Biochemist: The target is the 3-hydroxyacyl-CoA dehydrogenase NAD binding domain-containing protein from Campylobacter.

Target sequence: MKEINIIGFGLMGRQISALFYLLGYEIGVYSKSKPNIYEFEKQIKLLQRKIDFSNFNSGKINIYQHIEDLKNSLTIESLNEDLNLKKEIIQILRDNNNIVFSNSSSLGMDDLSCDFIHFFNPIYTKLIELCGSNLERFTPLKDLKKLGFHIIRSKGNRGALANLLLFNEISSFFKIIEKYNYNFKECQTVYDLLYEKRNLLNIIDTIGIELCDKICKNLKEEDENFYHPKIFKKALEKGILGRKNKTKISDIL

Starting minibinder: MTLSETLKYIYGDKELAEAAKKLEKKQPDDADMLATNVTFLRFFGGNKKKVIDDLIKDVKGVGEDHPDDAKELLEAAEKVRAKL

In silico complex, binder last:
């Protein structure tokens, strides 16, 4: 049975774990907190409705309590977007001879000195961004191509291509409103007409304002011309996190 | 936005929004998952028809475990699909 380890069992870690479980892998999961197996099982059912796994048998999951028990294995790091935490954990994994790829959504190769495989959220969009010197060591790539994943080569910059495009759109929306002092509700109306009610504010709430703020901070650190929307800090100070706590960024606009 | 608010925003259909609100009360975690999936799909290139088709598949999935709770939303979604 093919093996892969997933470090971190948050939203993306569970999606990645569900994907490889359905591809027939023996997955090893490390999580500092107790893994939410119920949410993992819900992700499996969701992915089965979105992706055709009929040519594959399901694998199995092993839960690890100690990071040092993960040795000599292909490993995807999917921890919180905390640079120091990721660096520490990646080094421990490497000291144990693991082949490590990071699923960072907002950091770059220079930050982590690590090869990247980024699965776009939600994973059933089938977008993967690869960057690094040793991509041949990511052996599951053939299986992912069989499922119809779109695999692009990114350049090692923070946010790669997908988040760079998305967050430049979000940044520009707020930058224009602030620069010219437009009314937010009228701007939302215009955006909805241009883009058939995509609802930019609702996607921000669904991604989560904590993550949006962190991504924008990381992009600005790499590009001084990137605008970090001030509204995210304002929202967080008022306890507005988005869908996570049933609040809306529109409540402070 | 809740599932009801999201579907009202996209489709402007009262019956669909009210059916979603009932599911929110009975199966709040499932309704939140549906709202999340609809929001992502709509934003990342799904037109209204693709979104309602995916919603119907997901509501049928909810109905496998909670058929009575999902029935009204499924019927309302199929009526909206028929208008597209």

Structural biologist: Every structure and binding outcome here is computed, not measured.

Biochemist: What happens when the binder takes I10V in helix 1 and F44I in helix 3?

Structural biologist: Predicted affinity is lower. Position 10 makes no steady target contact either way. F44 rests against the target's F120 and L166, whereas isoleucine touches T125 instead. A branched side chain may fit this nonpolar patch poorly, but either substitution could be responsible.

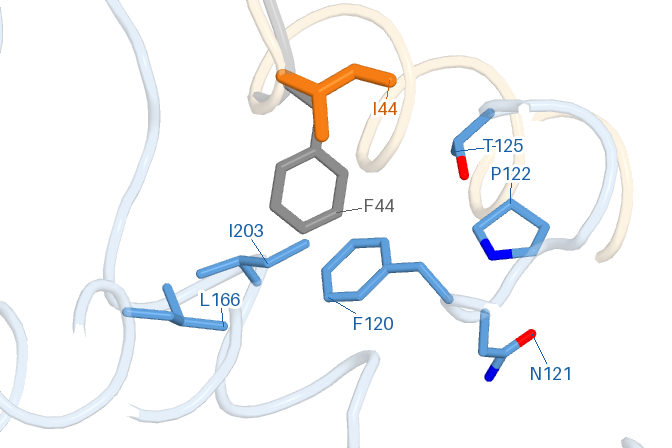
F44I near the target's F120, T125 and L166, with the old side chain gray, the new one orange and target residues blue. The close-ups each come from a single predicted structure, whose polar contacts are dashed; the discussion ignores those that don't recur across predictions.

Biochemist: And F43M, also in helix 3?

Structural biologist: Predicted binding is improved, making this the best design so far. Methionine keeps the contacts with the target's L166 and I203 and the backbone hydrogen bond to R198, while trading packing against R198 and L200 for I207. Its flexible chain may settle among these aliphatic residues more easily than a rigid ring.

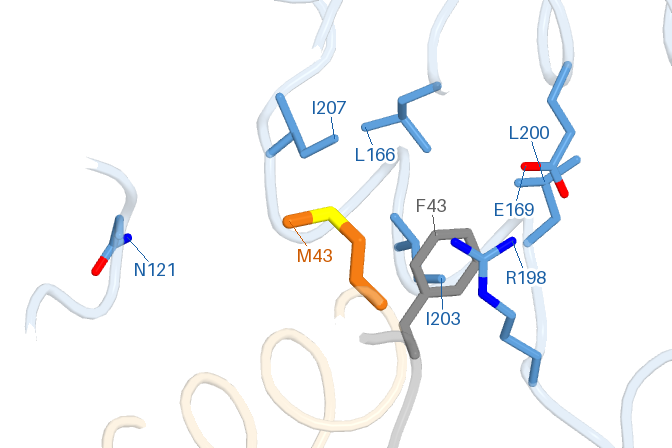
F43M among the target's L166, R198, L200, I203 and I207.

Biochemist: With M43 carried forward, what does R42N do next door?

Structural biologist: Predicted affinity is much lower. Arginine hydrogen-bonds to the target's loop backbone at E196 and K197; asparagine reaches only K197. The loop seems to favor a long, positive side chain that can reach E196.

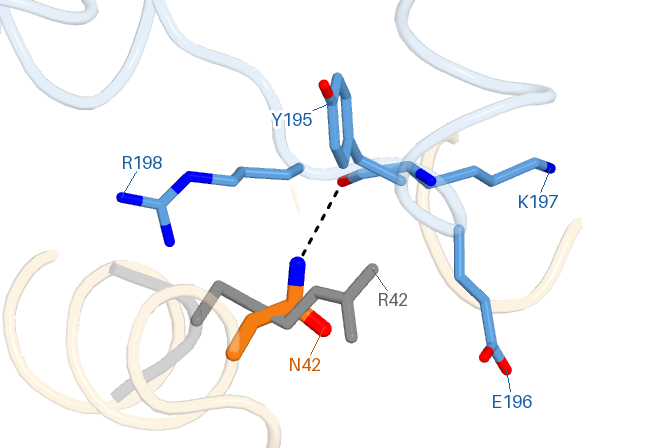
R42N beside the target's E196 and K197.

Biochemist: How about Y9G in helix 1, together with M43F?

Structural biologist: This mutant has greatly reduced predicted binding. Y9 hydrogen-bonds to the target's D192 and lies against D192, K197 and N199, while glycine only grazes K197 and may also loosen the helix. F43 regains L200 but gives up I207. The pair doesn't separate their effects.

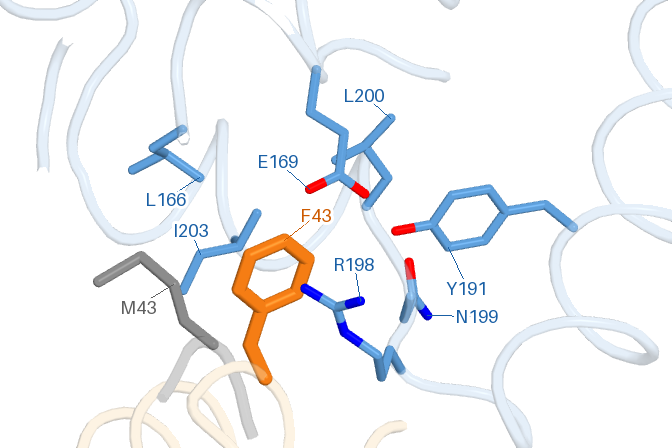
M43F with the target's L166, R198, L200 and I203.

Biochemist: What about reversing a charge in helix 1, with E5R?

Structural biologist: That lowers predicted affinity. E5 forms a salt bridge with the target's K248. Arginine puts a positive charge beside that lysine, probably turning attraction into repulsion.

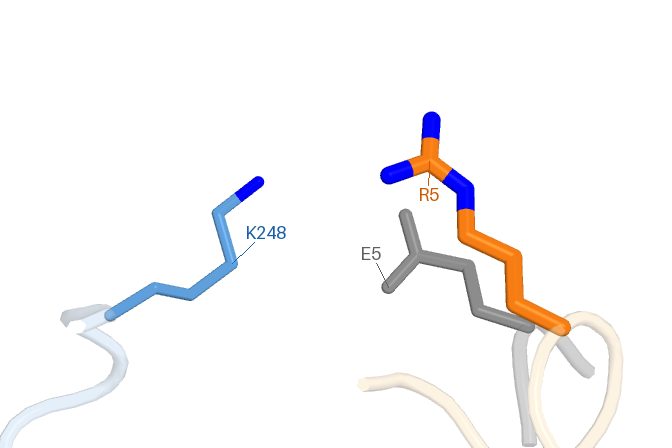
E5R next to the target's K248.

Biochemist: The next mutant combines N37S in helix 3 and E64W in helix 4.

Structural biologist: Predicted binding is reduced. N37 hydrogen-bonds to the target's Y124, which the shorter serine merely brushes. E64 has only a marginal contact with the target's R49, and tryptophan makes no lasting one. The lost hydrogen bond is a plausible cause, though it isn't isolated.

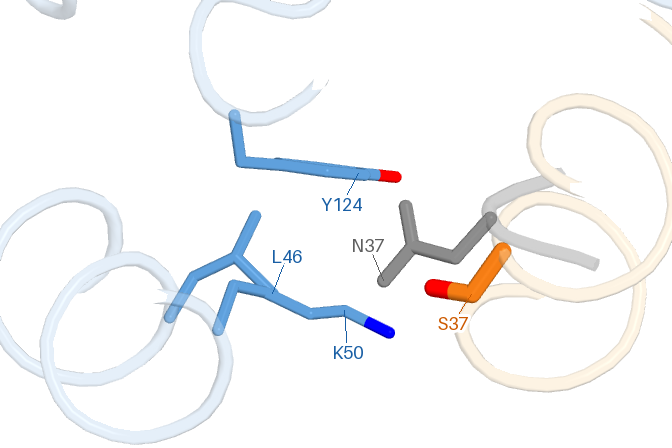
N37S near the target's K50 and Y124.

Biochemist: How does T39M fare, in helix 3?

Structural biologist: Its predicted affinity is lower. Both side chains sit against the target's N202, I203 and T206, but only threonine hydrogen-bonds to N202. This partly polar site appears to suit a small residue with a hydroxyl.

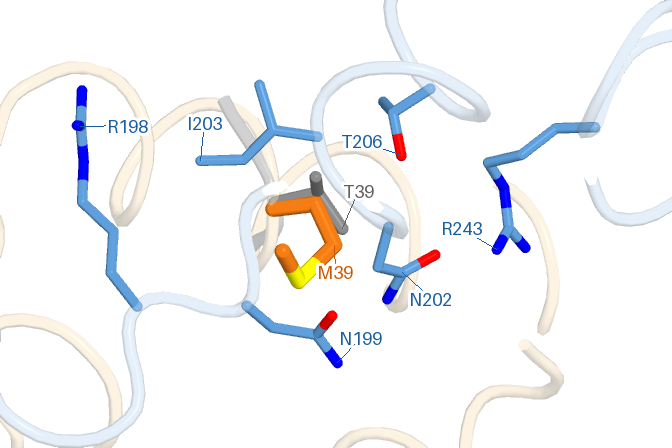
T39M against the target's N202, I203 and T206.

Biochemist: And Y9F with R42E?

Structural biologist: Predicted binding is sharply reduced. Phenylalanine stays against the target's K197 and N199 but, lacking the hydroxyl, loses D192. Glutamate gives up arginine's hydrogen bonds to the target's E196 and K197 backbone and just skims R198. An acid cannot donate to backbone carbonyls, so both substitutions may contribute.

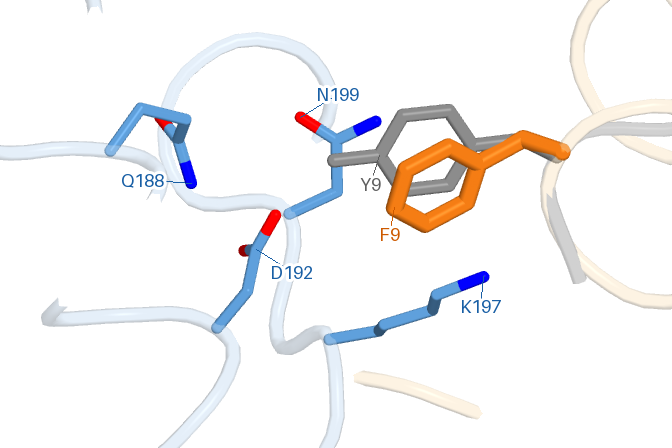
Y9F beside the target's D192, K197 and N199.

Biochemist: What does D54E do in helix 4?

Structural biologist: Predicted binding is essentially unchanged, so D54 stays. Either acid lies against the target's K50 and forms a salt bridge with it. Glutamate adds a backbone hydrogen bond there without evident benefit, suggesting that charge matters more than length.

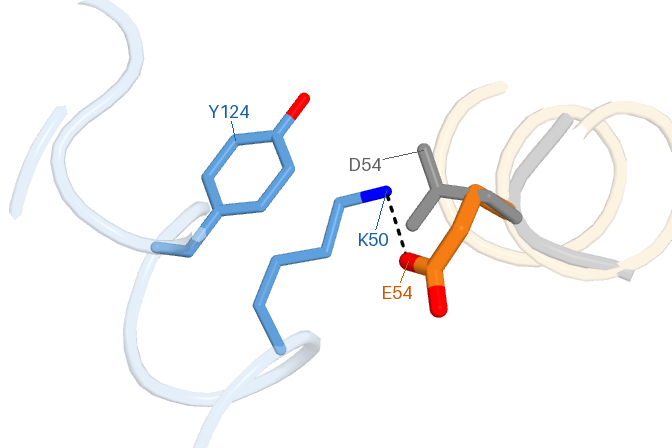
D54E near the target's K50 and Y124.

Biochemist: What about T6L in helix 1 with R42K?

Structural biologist: Predicted affinity is higher, and both join M43 in the best design so far. T6 lightly touches the target's N202 and R243, leucine only N202. Lysine keeps the positive charge and the hydrogen bond to the target's E196 backbone but drops the one to K197, where the binder's Y9 gains a backbone hydrogen bond. These contacts don't clearly explain the gain, and neither substitution can take the credit alone.

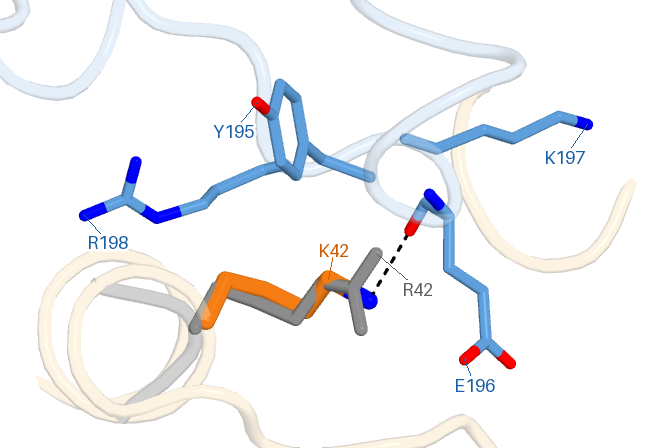
R42K beside the target's E196 and K197.

Biochemist: On that design, what follows from F44Q plus D58N in helix 4?

Structural biologist: Much lower predicted affinity. F44 now nestles against the target's F120, T125 and L127; glutamine keeps only T125, adding a hydrogen bond to it. Neutralizing D58 removes its salt bridge to the target's K50, and the binder's D54 stops packing there. A polar group on a greasy patch and a lost charge pair could both be costly.

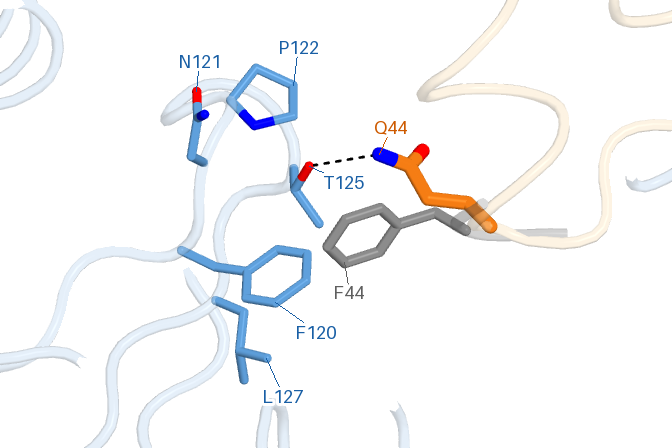
F44Q with the target's F120, T125 and L127.

Biochemist: And Y9D combined with D54Y?

Structural biologist: Predicted binding is again greatly reduced. Aspartate makes a salt bridge with the target's K197 and a hydrogen bond to N199, but loses the ring's packing and the bond to D192. Y54 leans on the target's K50 and Y124 without the salt bridge. The binder's K42 also shifts from E196 to K197, and M43 loses its bond to R198. The new contacts apparently don't make up for these losses.

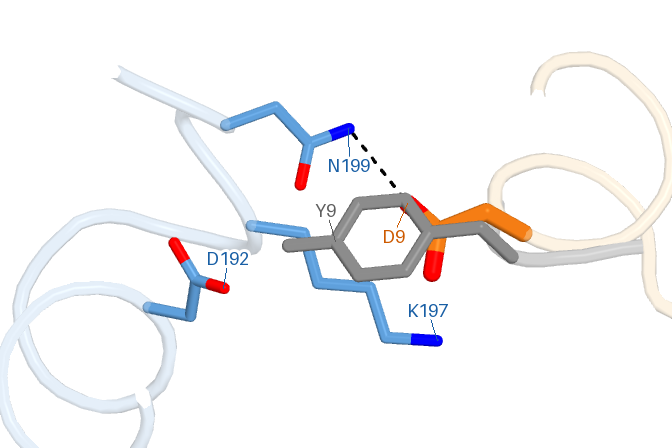
Y9D among the target's D192, K197 and N199.

Biochemist: How do D32E and F40R, both in helix 3, turn out?

Structural biologist: Together they lower predicted affinity. Glutamate preserves the salt bridge to the target's R243 but not the packing. Arginine keeps phenylalanine's contacts with the target's N121 and P122 but loses T206. A charge may be unwelcome beside the proline, though the blame could be shared.

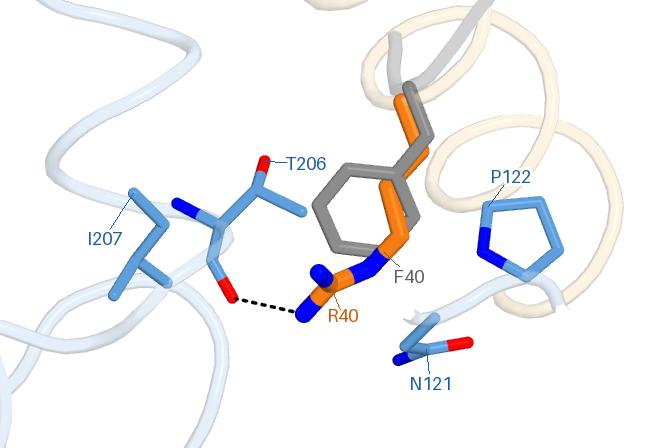
F40R near the target's N121, P122 and T206.

Biochemist: What about I10L?

Structural biologist: Predicted binding stays about the same, and I10 is retained. Both residues only graze the target's K197, so exchanging these similar side chains alters little at the interface.

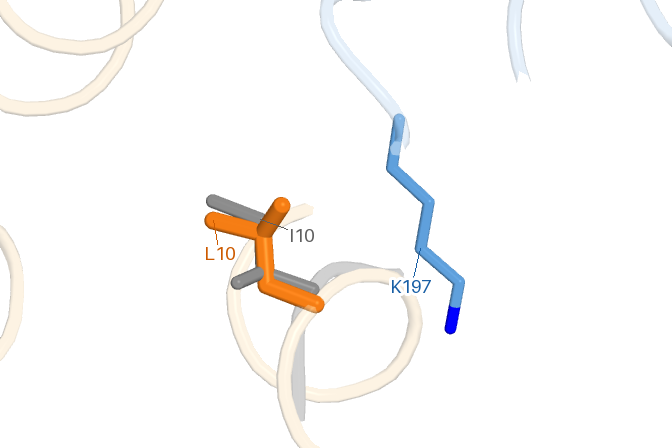
I10L near the target's K197.

Biochemist: And M43F by itself?

Structural biologist: Predicted affinity is lower. The ring adds packing against the target's R198 and L200, but neighboring contacts slip: the binder's T36 leaves T206 and its F44 leaves T125. The bulkier residue may shift helix 3. The drop is milder than with Y9G included, hinting that losing Y9 also mattered, although the background differs.

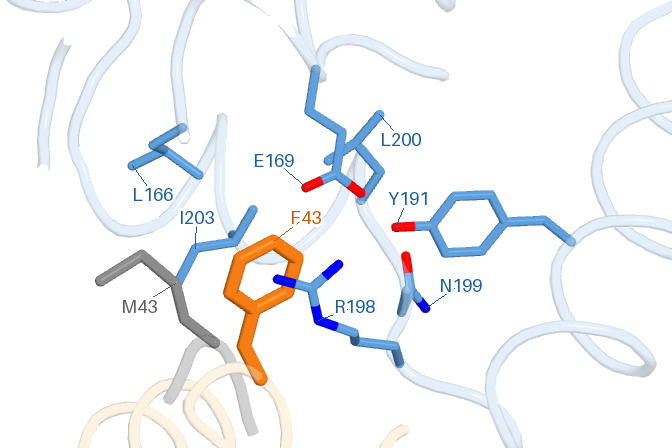
M43F beside the target's L166, R198, L200 and I203.

Biochemist: What does A35W do in helix 3?

Structural biologist: It leaves predicted binding strongly reduced. Alanine scarcely reaches the target's R243, while tryptophan presses against both R243 and N202. The binder's M1 loses its backbone hydrogen bonds to those residues and its packing on N202, so the large ring probably crowds out the N-terminus.

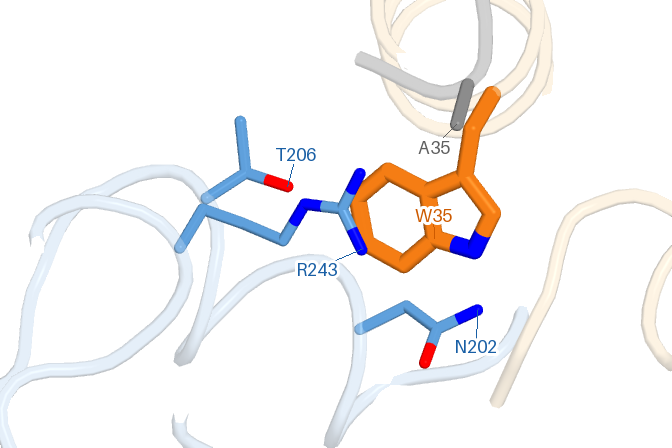
A35W with the target's N202, T206 and R243.

Biochemist: And F44L?

Structural biologist: Predicted binding is effectively unchanged, so F44 stays. Leucine keeps the target's T125 but loses F120 and L127, while the binder's D58 gains a salt bridge to R49. The ring therefore seems dispensable, and losing F120 may not explain the earlier isoleucine and glutamine results.

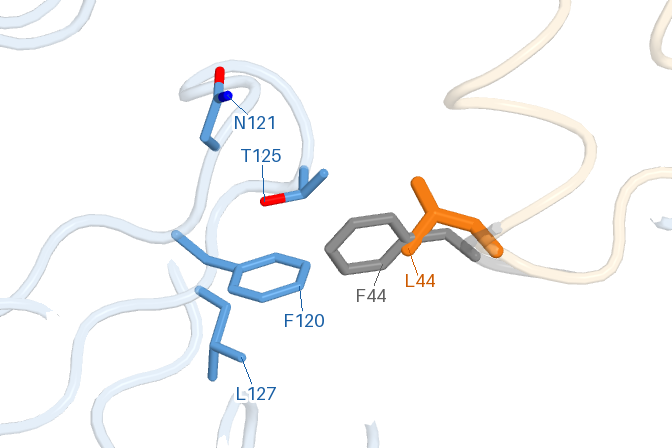
F44L near the target's F120, T125 and L127.

Biochemist: Which design is best overall?

Structural biologist: The one carrying T6L, R42K and F43M. Its predicted affinity is higher than the starting design's, and its interface is modelled with confidence.

Final sequence: MTLSELLKYIYGDKELAEAAKKLEKKQPDDADMLATNVTFLKMFGGNKKKVIDDLIKDVKGVGEDHPDDAKELLEAAEKVRAKL

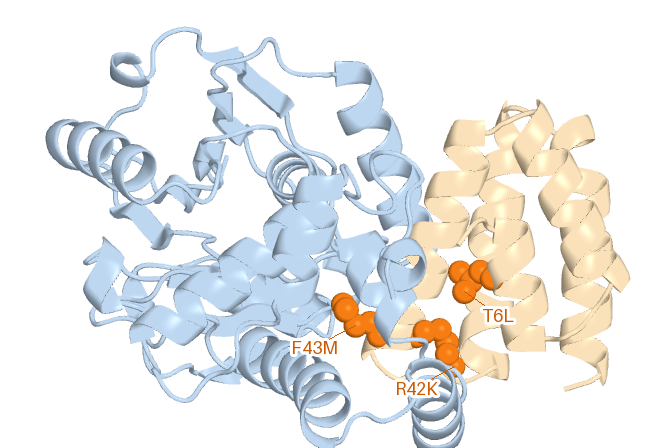
The final complex, with the target pale blue, the binder pale orange and the side chains at T6L, R42K and F43M as orange spheres.

Biochemist: So what does this target want from a binder?

Structural biologist: The predictions favor a helix 3 that mixes nonpolar packing with well-placed hydrogen bonds. Methionine suits binder position 43, against the target's L166 and I203, and phenylalanine or leucine suits 44. Position 42 favors lysine or arginine reaching the E196 backbone, and 39 a threonine bonding to N202.

Around that core, they favor binder acids facing target bases: E5 with K248, D32 with R243, and D58 and either acid at 54 with K50. They also support keeping Y9 for the target's D192, N37 for Y124 and F40 for P122. Of these, only positions 5 and 54 are varied alone, so the others are less certain.

They argue against a positive charge at binder position 5, a short or acidic residue at 42, phenylalanine at 43, losing the hydroxyl at 39, and bulk at 35, where the binder's M1 appears to need room to reach the target's N202 and R243.